# Substitutions in a minibinder against a streptococcal barstar-domain protein

The starting design is a 78-residue helical minibinder that lays helices 1 and 4 against a largely helical, acidic face of its target, a Streptococcus protein with a barstar (barnase inhibitor) domain.

Target: MKNKIHYITKLELQDLLPFSGFVAIFDGKQIQNKEELFRFLEKTAGLPNANNWSSIMDWLTDLSWLKAEEYTFIFENYDGFLKDDLTSKDLFLEILEEDVLPWWESDVEKHVVGGKVKSFQVYIVENSKMEKNFMELP

Starting design: QKEPFAFFRLLRRLKFSDPDAYNRILGSNKEIFKPLLAEHADDPELRRFFEKLESSDEPLTFDEVLQIRHALRKAARQ

Predicted starting complex, target first:
């Protein structure tokens, strides 16, 4: 399975349990701004420091301290996630999709001696059926 | 749209393969970003970064580069 961001329902998440390896659950009721996200990453994923987006990207492309063969990020209550900082919400998801996921899917074995490709999956759990954002388009 | 995102892909690759080149490009990034930002002067977010480049001798930080990438991708979706 390719590394990607999946938009799923709670029922679909239940069908995927249990996940192996490292799992982090980002609760949108608890993570409402950038500072809370950075503290969460330090506490839950063990990032040595989360001071700016550069450090977050560096650490999420390392993760060696977790000693895991695969990674899963699950976003629950997504409407509340970073609701006080929507620019950071979009940027964090862009960093995952454009930088972190491709790194673990292929780039790591090209640039790190002994580097191993690993599964890194992101699940965004929707509370109800999702309307496609056609109203933002036409 | 064809060249702005090639630059960001290059930066990502350099970070791991040639960190000294990466740091030099970040240290001198004004001349790289001015023309990109000038093309989007009607976008308030990108205009803010352009005004910062015009008013300061300091290079953009990598965080600012990521924010510019995000804003350019958002603008290009039209």
């Amino acid at each position: 399975m390719k590394n990607k961001i999946h938009y799923i329902t709670k029922l679909e998440l239940q069908d995927l349990l249990p996940f192996s390896g490292f799992v982090a659950i980002f609760d949108g009721k608890q993570i409402q701004n950038k500072e809370e996200l950075f503290r969460f990453l330090e506490k839950t994923a063990g990032l040595p420091n989360a001071n700016n987006w550069s450090s977050i990207m560096d650490w999420l492309t390392d993760l060696s301290w977790l000693k895991a063969e695969e990674y899963t990020f699950i976003f629950e209550n997504y409407d509340g996630f970073l609701k006080d900082d929507l620019t950071s919400k979009d940027l964090f998801l862009e960093i995952l999709e454009e930088d972190v996921l491709p790194w673990w899917e292929s780039d790591v074995e090209k640039h790190v001696v002994g580097g191993k490709v690993k599964s890194f999956q992101v699940y965004i759990v929707e509370n109800s059926k999702m309307e496609k954002n056609f109203m933002e388009l036409p | 749209q064809k060249e702005p995102f090639a630059f960001f892909r290059l930066l990502r690759r350099l970070k791991f393969s040639d960190p000294d080149a990466y740091n030099r490009i970040l240290g001198s990034n004004k001349e790289i970003f001015k023309p990109l930002l000038a093309e989007h002067a009607d976008d308030p977010e990108l205009r803010r970064f352009f005004e910062k480049l015009e008013s300061s001798d300091e290079p953009l930080t990598f965080d600012e580069v990521l924010q510019i990438r995000h804003a350019l991708r958002k603008a290009a979706r039209q």

On helix 1, R12 reaches target E98, D99 and D107, K15 pairs with target D58, and F16 rests on target W103. On helix 4, F62 and L66 cover target M57, D63 hydrogen-bonds to the backbone of target W53 and S54, and R69, H70 and R73 gather around target E94.

All structures and outcomes here come from computation, not experiment. Each variant is built on the working design, the best so far, and compared with it.

## F16->R and L66->I

Judge the variant with F16->R and L66->I: does predicted binding drop? No, it climbs. R16 gives up the ring's contact with target W103 for a hydrogen bond to the backbone of target T61. On helix 4, I66 keeps target W53 and M57 and adds S54. A long hydrogen-bond donor and a branched hydrophobe plausibly suit these sites, though neither can be credited alone. Both carry forward.

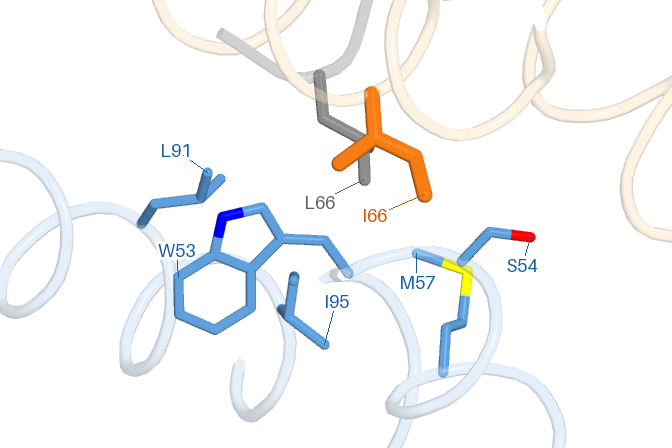
L66->I near target W53, S54 and M57, with the old side chain gray, the new one orange and target residues blue. In every panel, a dashed line is a polar contact in that particular model; the text goes by what most predictions agree on, which may be fewer bonds.

## S17->T and F33->A

Is the variant with S17->T and F33->A predicted to bind worse than the working design? Yes, far worse, and no reliable binding arrangement emerges. Neither S17 on helix 1 nor F33 on helix 2 had a steady target contact. Removing the large ring might undermine the binder's own packing.

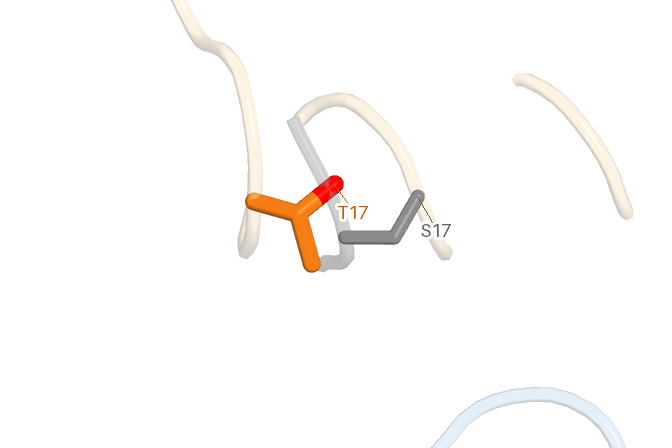
S17->T overlaid on the earlier pose, with no target residue close enough to draw.

## R13->K and F62->M

What is the expected outcome of R13->K with F62->M? Probably unchanged binding. K13 lies against target H111 just as arginine did, while M62 touches target S54 where the ring touched M57. Two hydrogen bonds from other binder residues to target S54 disappear. Keeping positive charge at 13 and hydrophobic character at 62 seems tolerable, but neither substitution is kept.

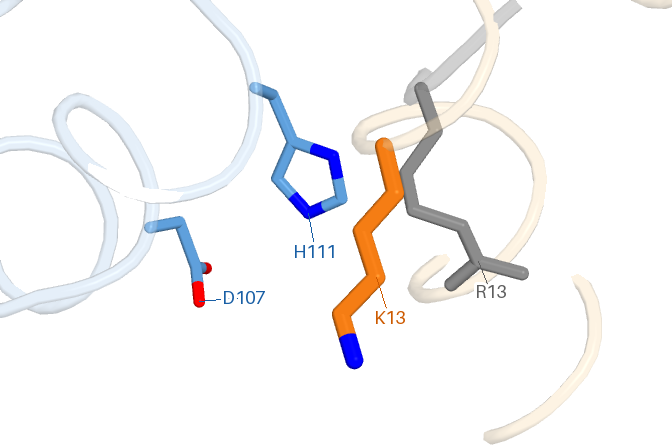
R13->K beside target D107 and H111.

## R12->Q and R16->N

Should R12->Q with R16->N be avoided? Yes, predicted binding falls sharply, and the binder cannot be placed with confidence. R12 formed salt bridges with target D99 and D107, and R16 bonded to the backbone of target T61. Both replacements are neutral, and asparagine may be too short to reach, but the pairing hides which substitution matters.

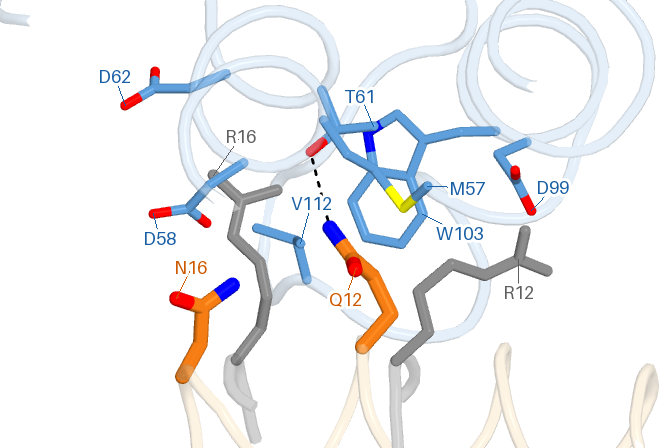
R12->Q and R16->N among target D58, T61, D99 and W103.

## F8->R and R16->S

Do F8->R and R16->S strengthen predicted binding? No, it gets much weaker, with no dependable pose. F8 on helix 1 lay against target M57, a nonpolar surface that offers a charge little, and serine lacks the reach R16 used to bond to target T61. Either could contribute.

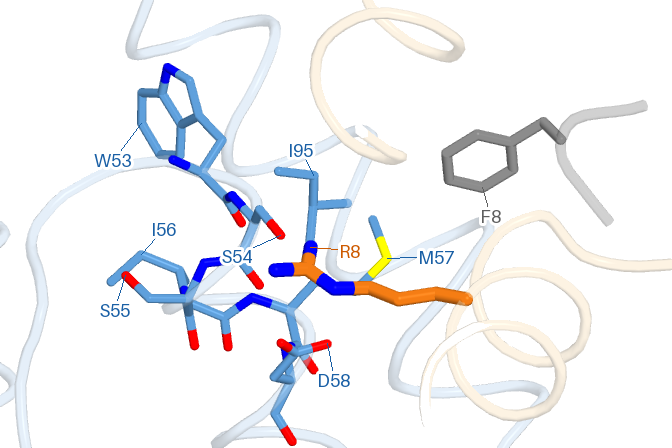
F8->R overlaid on the earlier pose, near target W53, S54 and M57.

## K15->R and S17->T

Judge the variant with K15->R and S17->T: does modelled binding drop? No, it rises, and both substitutions join the working design. R15 keeps the salt bridge to target D58 but loses lysine's hydrogen bond to target S54, and binder F8 leaves target M57. T17 makes no steady contact. Arginine's broad charged group may suit the aspartate, though the contacts show no clear gain. Since T17 is tolerated here, F33->A becomes the likelier cause of that earlier loss.

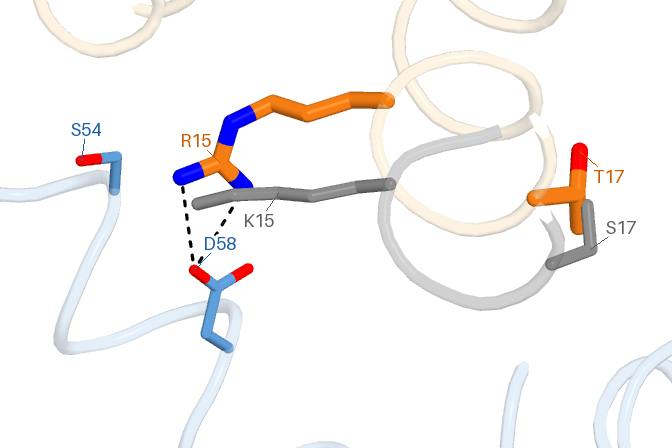
K15->R and S17->T, shown with target S54 and D58.

## R16->H and E45->P

Is the variant with R16->H and E45->P expected to bind worse than the working design? Yes, much worse, and its placement is uncertain. In the working design, R16 bonds to target T61 and leans on W103, which the shorter, mostly neutral histidine may not manage. E45 has no steady target contact, but proline could disrupt helix 3.

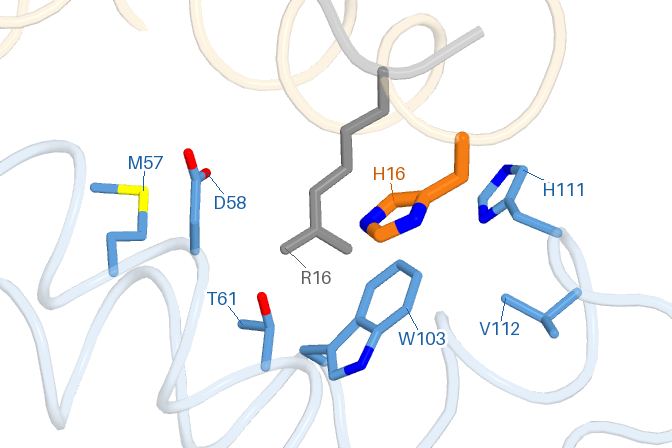
R16->H near target D58, T61 and W103.

## F62->Y and R69->L

What is the expected outcome of F62->Y with R69->L? Probably greatly diminished binding, without a trustworthy pose. R69 bridged target E94 and D99, acids that leucine cannot pair with. Tyrosine adds a hydroxyl where F62 fitted against target S54 and M57. Lost charge pairing is a plausible cause, although crowding at 62 remains possible.

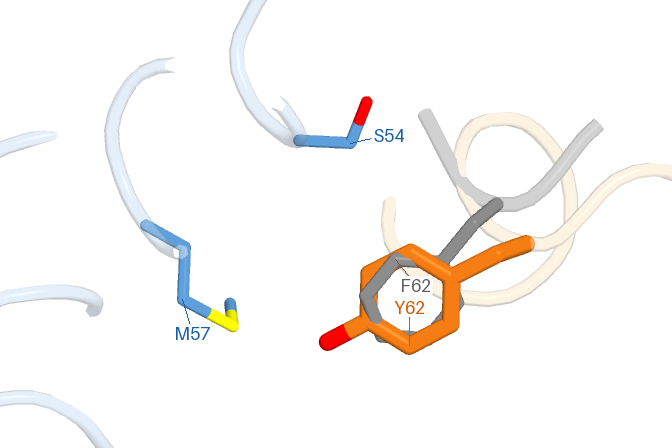
F62->Y overlaid on the earlier pose, beside target S54 and M57.

## R12->V and S28->H

Should R12->V with S28->H be avoided? No, the pair boosts predicted binding greatly, and both are kept. V12 retains only the contact with target M57, dropping arginine's links to target E98, D99 and D107. Its neighbours take up the slack: R9 pairs with target E98, R13 moves from target H111 to D107, and T17 settles on target H111.

A compact hydrophobe may fit the methionine while leaving the acids to better-placed arginines. Position 28 on helix 2 has no steady contact before or after, though an indirect contribution is possible. Charge at 12 is evidently dispensable, which casts more suspicion on the earlier R16->N.

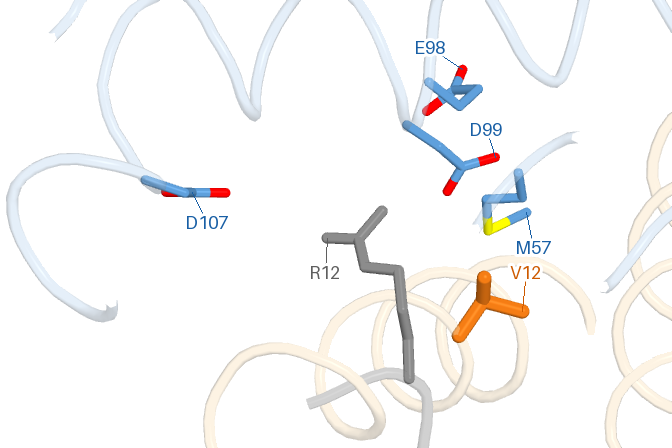
R12->V among target M57, E98, D99 and D107.

## D63->N and K74->A

Do D63->N and K74->A strengthen computed binding? No, it weakens severely, and no convincing complex forms. D63 touched target N52 and bonded to the backbone of W53 and S54, where a helix begins. A carboxylate suits the exposed backbone NH groups at such a site better than an amide does. K74 only grazed target T87, making D63->N the likelier cause.

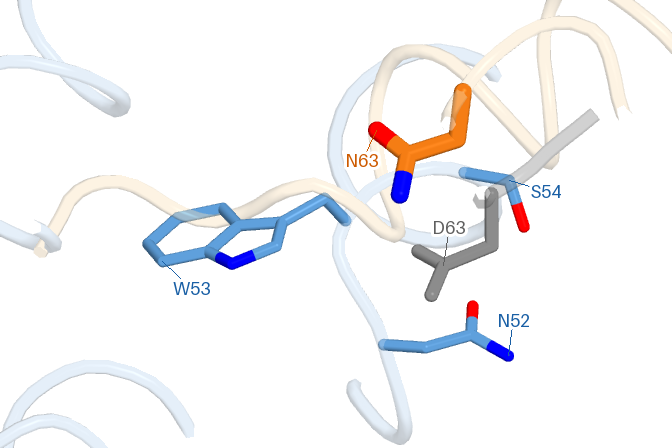
D63->N overlaid on the earlier pose, beside target N52, W53 and S54.

## R15->K and T17->Y

Judge the variant with R15->K and T17->Y: does predicted binding drop? Yes, steeply. The binder shifts, K15 merely brushes target S54 instead of pairing with D58, and Y17 loses threonine's contact with target H111. Binder R9 takes target D107 from binder R13. Lysine at 15 reached target D58 in earlier designs, so the bulky tyrosine may be what displaces the helix.

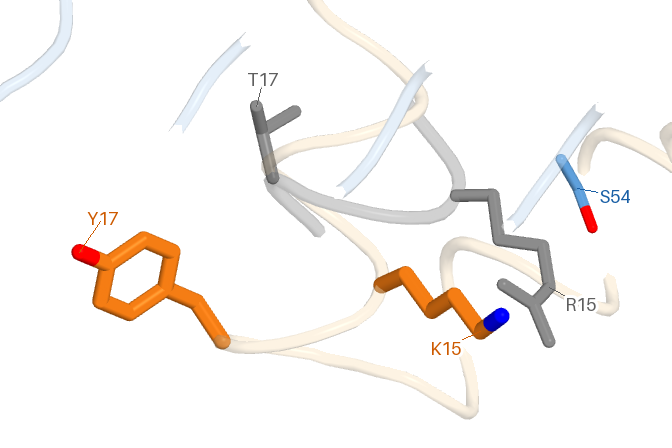
R15->K and T17->Y with target S54, the old binder overlaid on the new pose.

## R13->F and E45->Q

Is the variant with R13->F and E45->Q predicted to bind worse than the working design? Yes, by a wide margin. F13 rests on target H111 but cannot replace the salt bridge to target D107. V12 also loses target M57, and R73 loses target E97. The missing charge pair may matter, though Q45, itself without steady contacts, could share the blame.

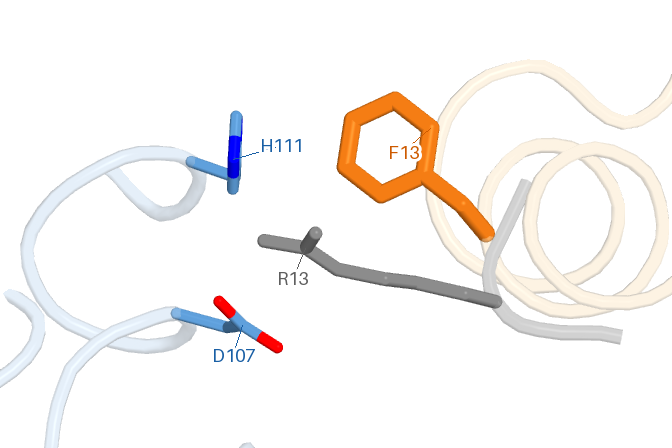
R13->F beside target D107 and H111.

## N29->G and P44->A

What is the expected outcome of N29->G with P44->A? Probably much poorer binding. Neither position, on helices 2 and 3 respectively, contacts the target steadily in either form, yet the salt bridges from R13 to target D107 and from R73 to target E97 vanish. Added backbone flexibility might loosen the binder's shape.

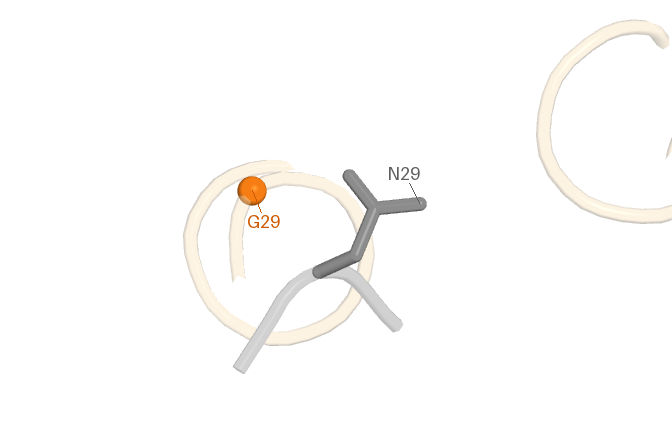
N29->G, with no target residue within drawing range.

## F50->K and E51->D

Should F50->K with E51->D be avoided? Not necessarily; the pair is predicted to be neutral. Both helix 3 positions lack steady target contacts before and after, which may explain why even swapping a ring for a charge is tolerated. The working design stays as it is.

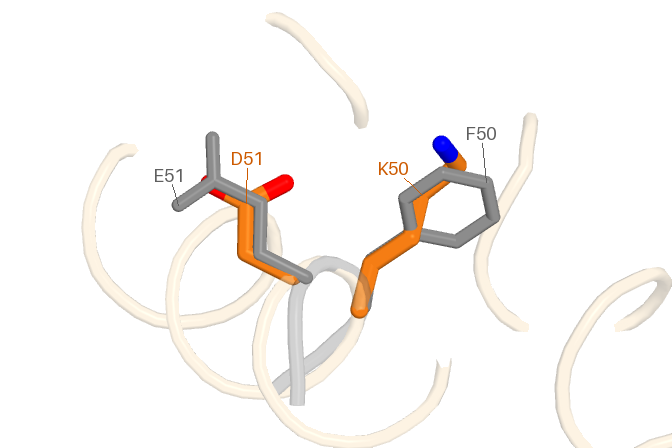
F50->K and E51->D, with no target residue near enough to show.

## I25->L and E45->Q

Do I25->L and E45->Q strengthen modelled binding? No, it becomes far weaker. Neither I25 on helix 2 nor E45 holds a target contact, nor do their replacements. Elsewhere R73 loses its salt bridge to target E97 while gaining contact with E98, which hardly explains so large a fall. Every variant altering E45 fares badly, hinting at a structural role, but each carries a second substitution.

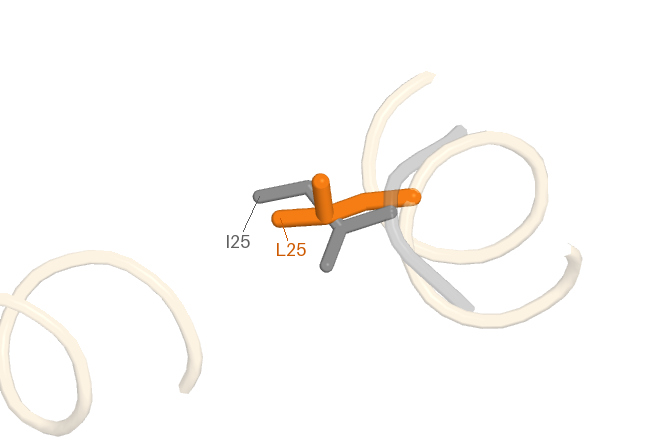
I25->L, with no target residue close enough to draw.

## H40->F and A75->I

Judge the variant with H40->F and A75->I: does predicted binding drop? No, it holds roughly steady. Position 40 in a loop and position 75 on helix 4 have no steady target contact, so the extra hydrophobic bulk apparently adds nothing to the interface. R73 loses its salt bridge to target E98 at little apparent cost. Neither substitution is kept.

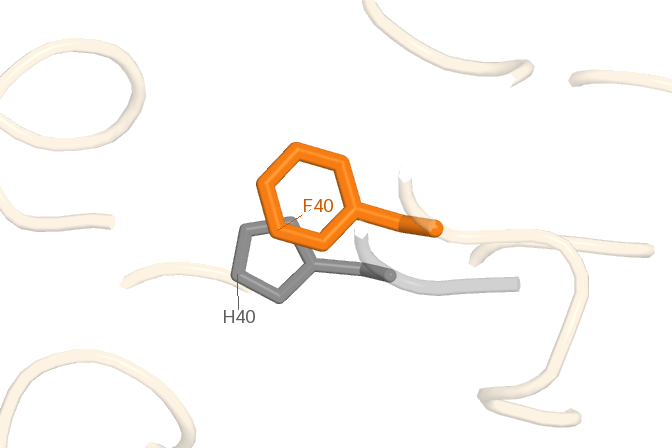
H40->F, with no target residue within drawing range.

## F5->R and R9->L

Is the variant with F5->R and R9->L expected to bind worse than the working design? Yes, far worse. L9 forfeits the salt bridge to target E98 and only skims target D99 and W103. F5 had little contact, and R5 just brushes target E98, D99 and P102. The binder shifts and R16 leaves target W103, suggesting that a charge one helical turn away cannot stand in for R9.

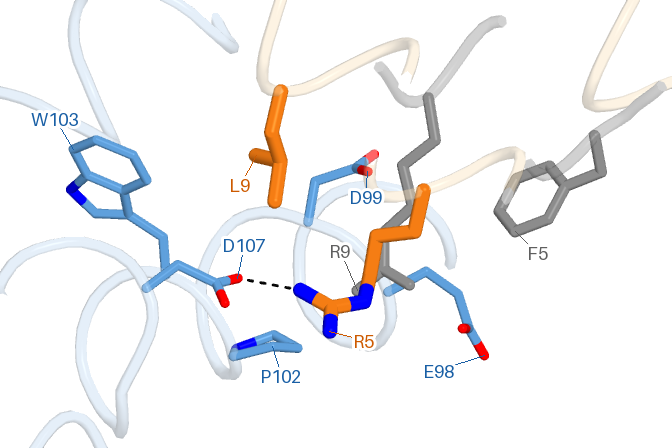
R9->L and F5->R near target E98, D99 and W103, the old binder overlaid on the new pose.

## R9->K and R16->A

What is the expected outcome of R9->K with R16->A? Probably a large loss of binding. K9 preserves the salt bridge to target E98. R16, however, paired with target D58, bonded to T61 and lay against W103, and alanine keeps only a faint touch on that tryptophan. The contacts point to the lost side chain at 16 as the main cause.

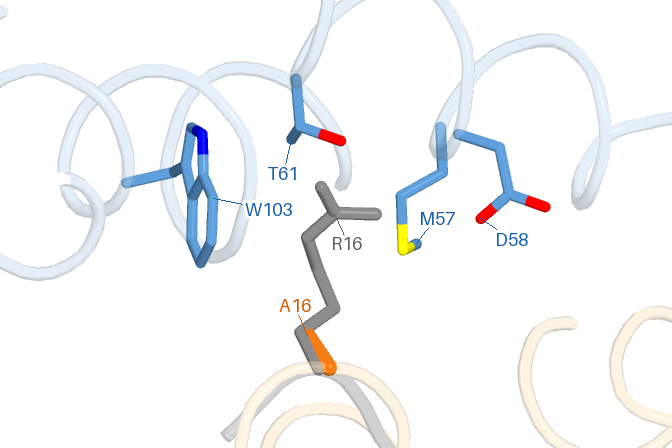
R16->A near target D58, T61 and W103.

## What this target wants

The best design carries R12->V, K15->R, F16->R, S17->T, S28->H and L66->I. It is predicted to bind far better than the start, with a confidently modelled interface.

Final design: QKEPFAFFRLLVRLRRTDPDAYNRILGHNKEIFKPLLAEHADDPELRRFFEKLESSDEPLTFDEVIQIRHALRKAARQ

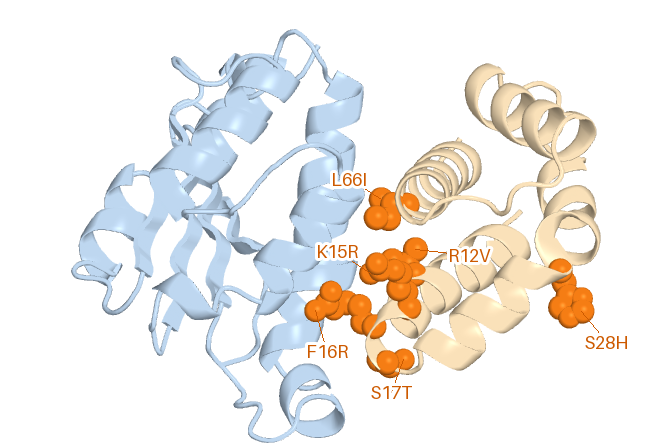
The whole final complex, with the target pale blue, the binder pale orange and side chains that differ from the start as orange spheres.

The predictions favor positive charges around a hydrophobic centre, though paired substitutions make each residue's role an inference. On helix 1, R9 meets target E98, R13 meets target D107, and R15 and R16 meet target D58. On helix 4, R69 pairs with target E94 and D99, R73 with target E94, E97 and E98, and H70 hydrogen-bonds to target E94.

At the centre, they favor compact V12 and hydrophobic F62 and I66 over target M57, with I66 also reaching target W53 and I95. Position 63 appears to want aspartate against the backbone of target W53 and S54, and position 17 a small residue beside target H111. Position 16 does best with arginine, long enough to engage target T61 and W103 together.

The predictions disfavor shortening R16, neutralizing R9, R13, D63 or R69, and adding bulk at 17. They also argue for caution at binder positions 25, 29, 33, 44 and 45, where variants lose heavily even though those residues have no steady contact with the target.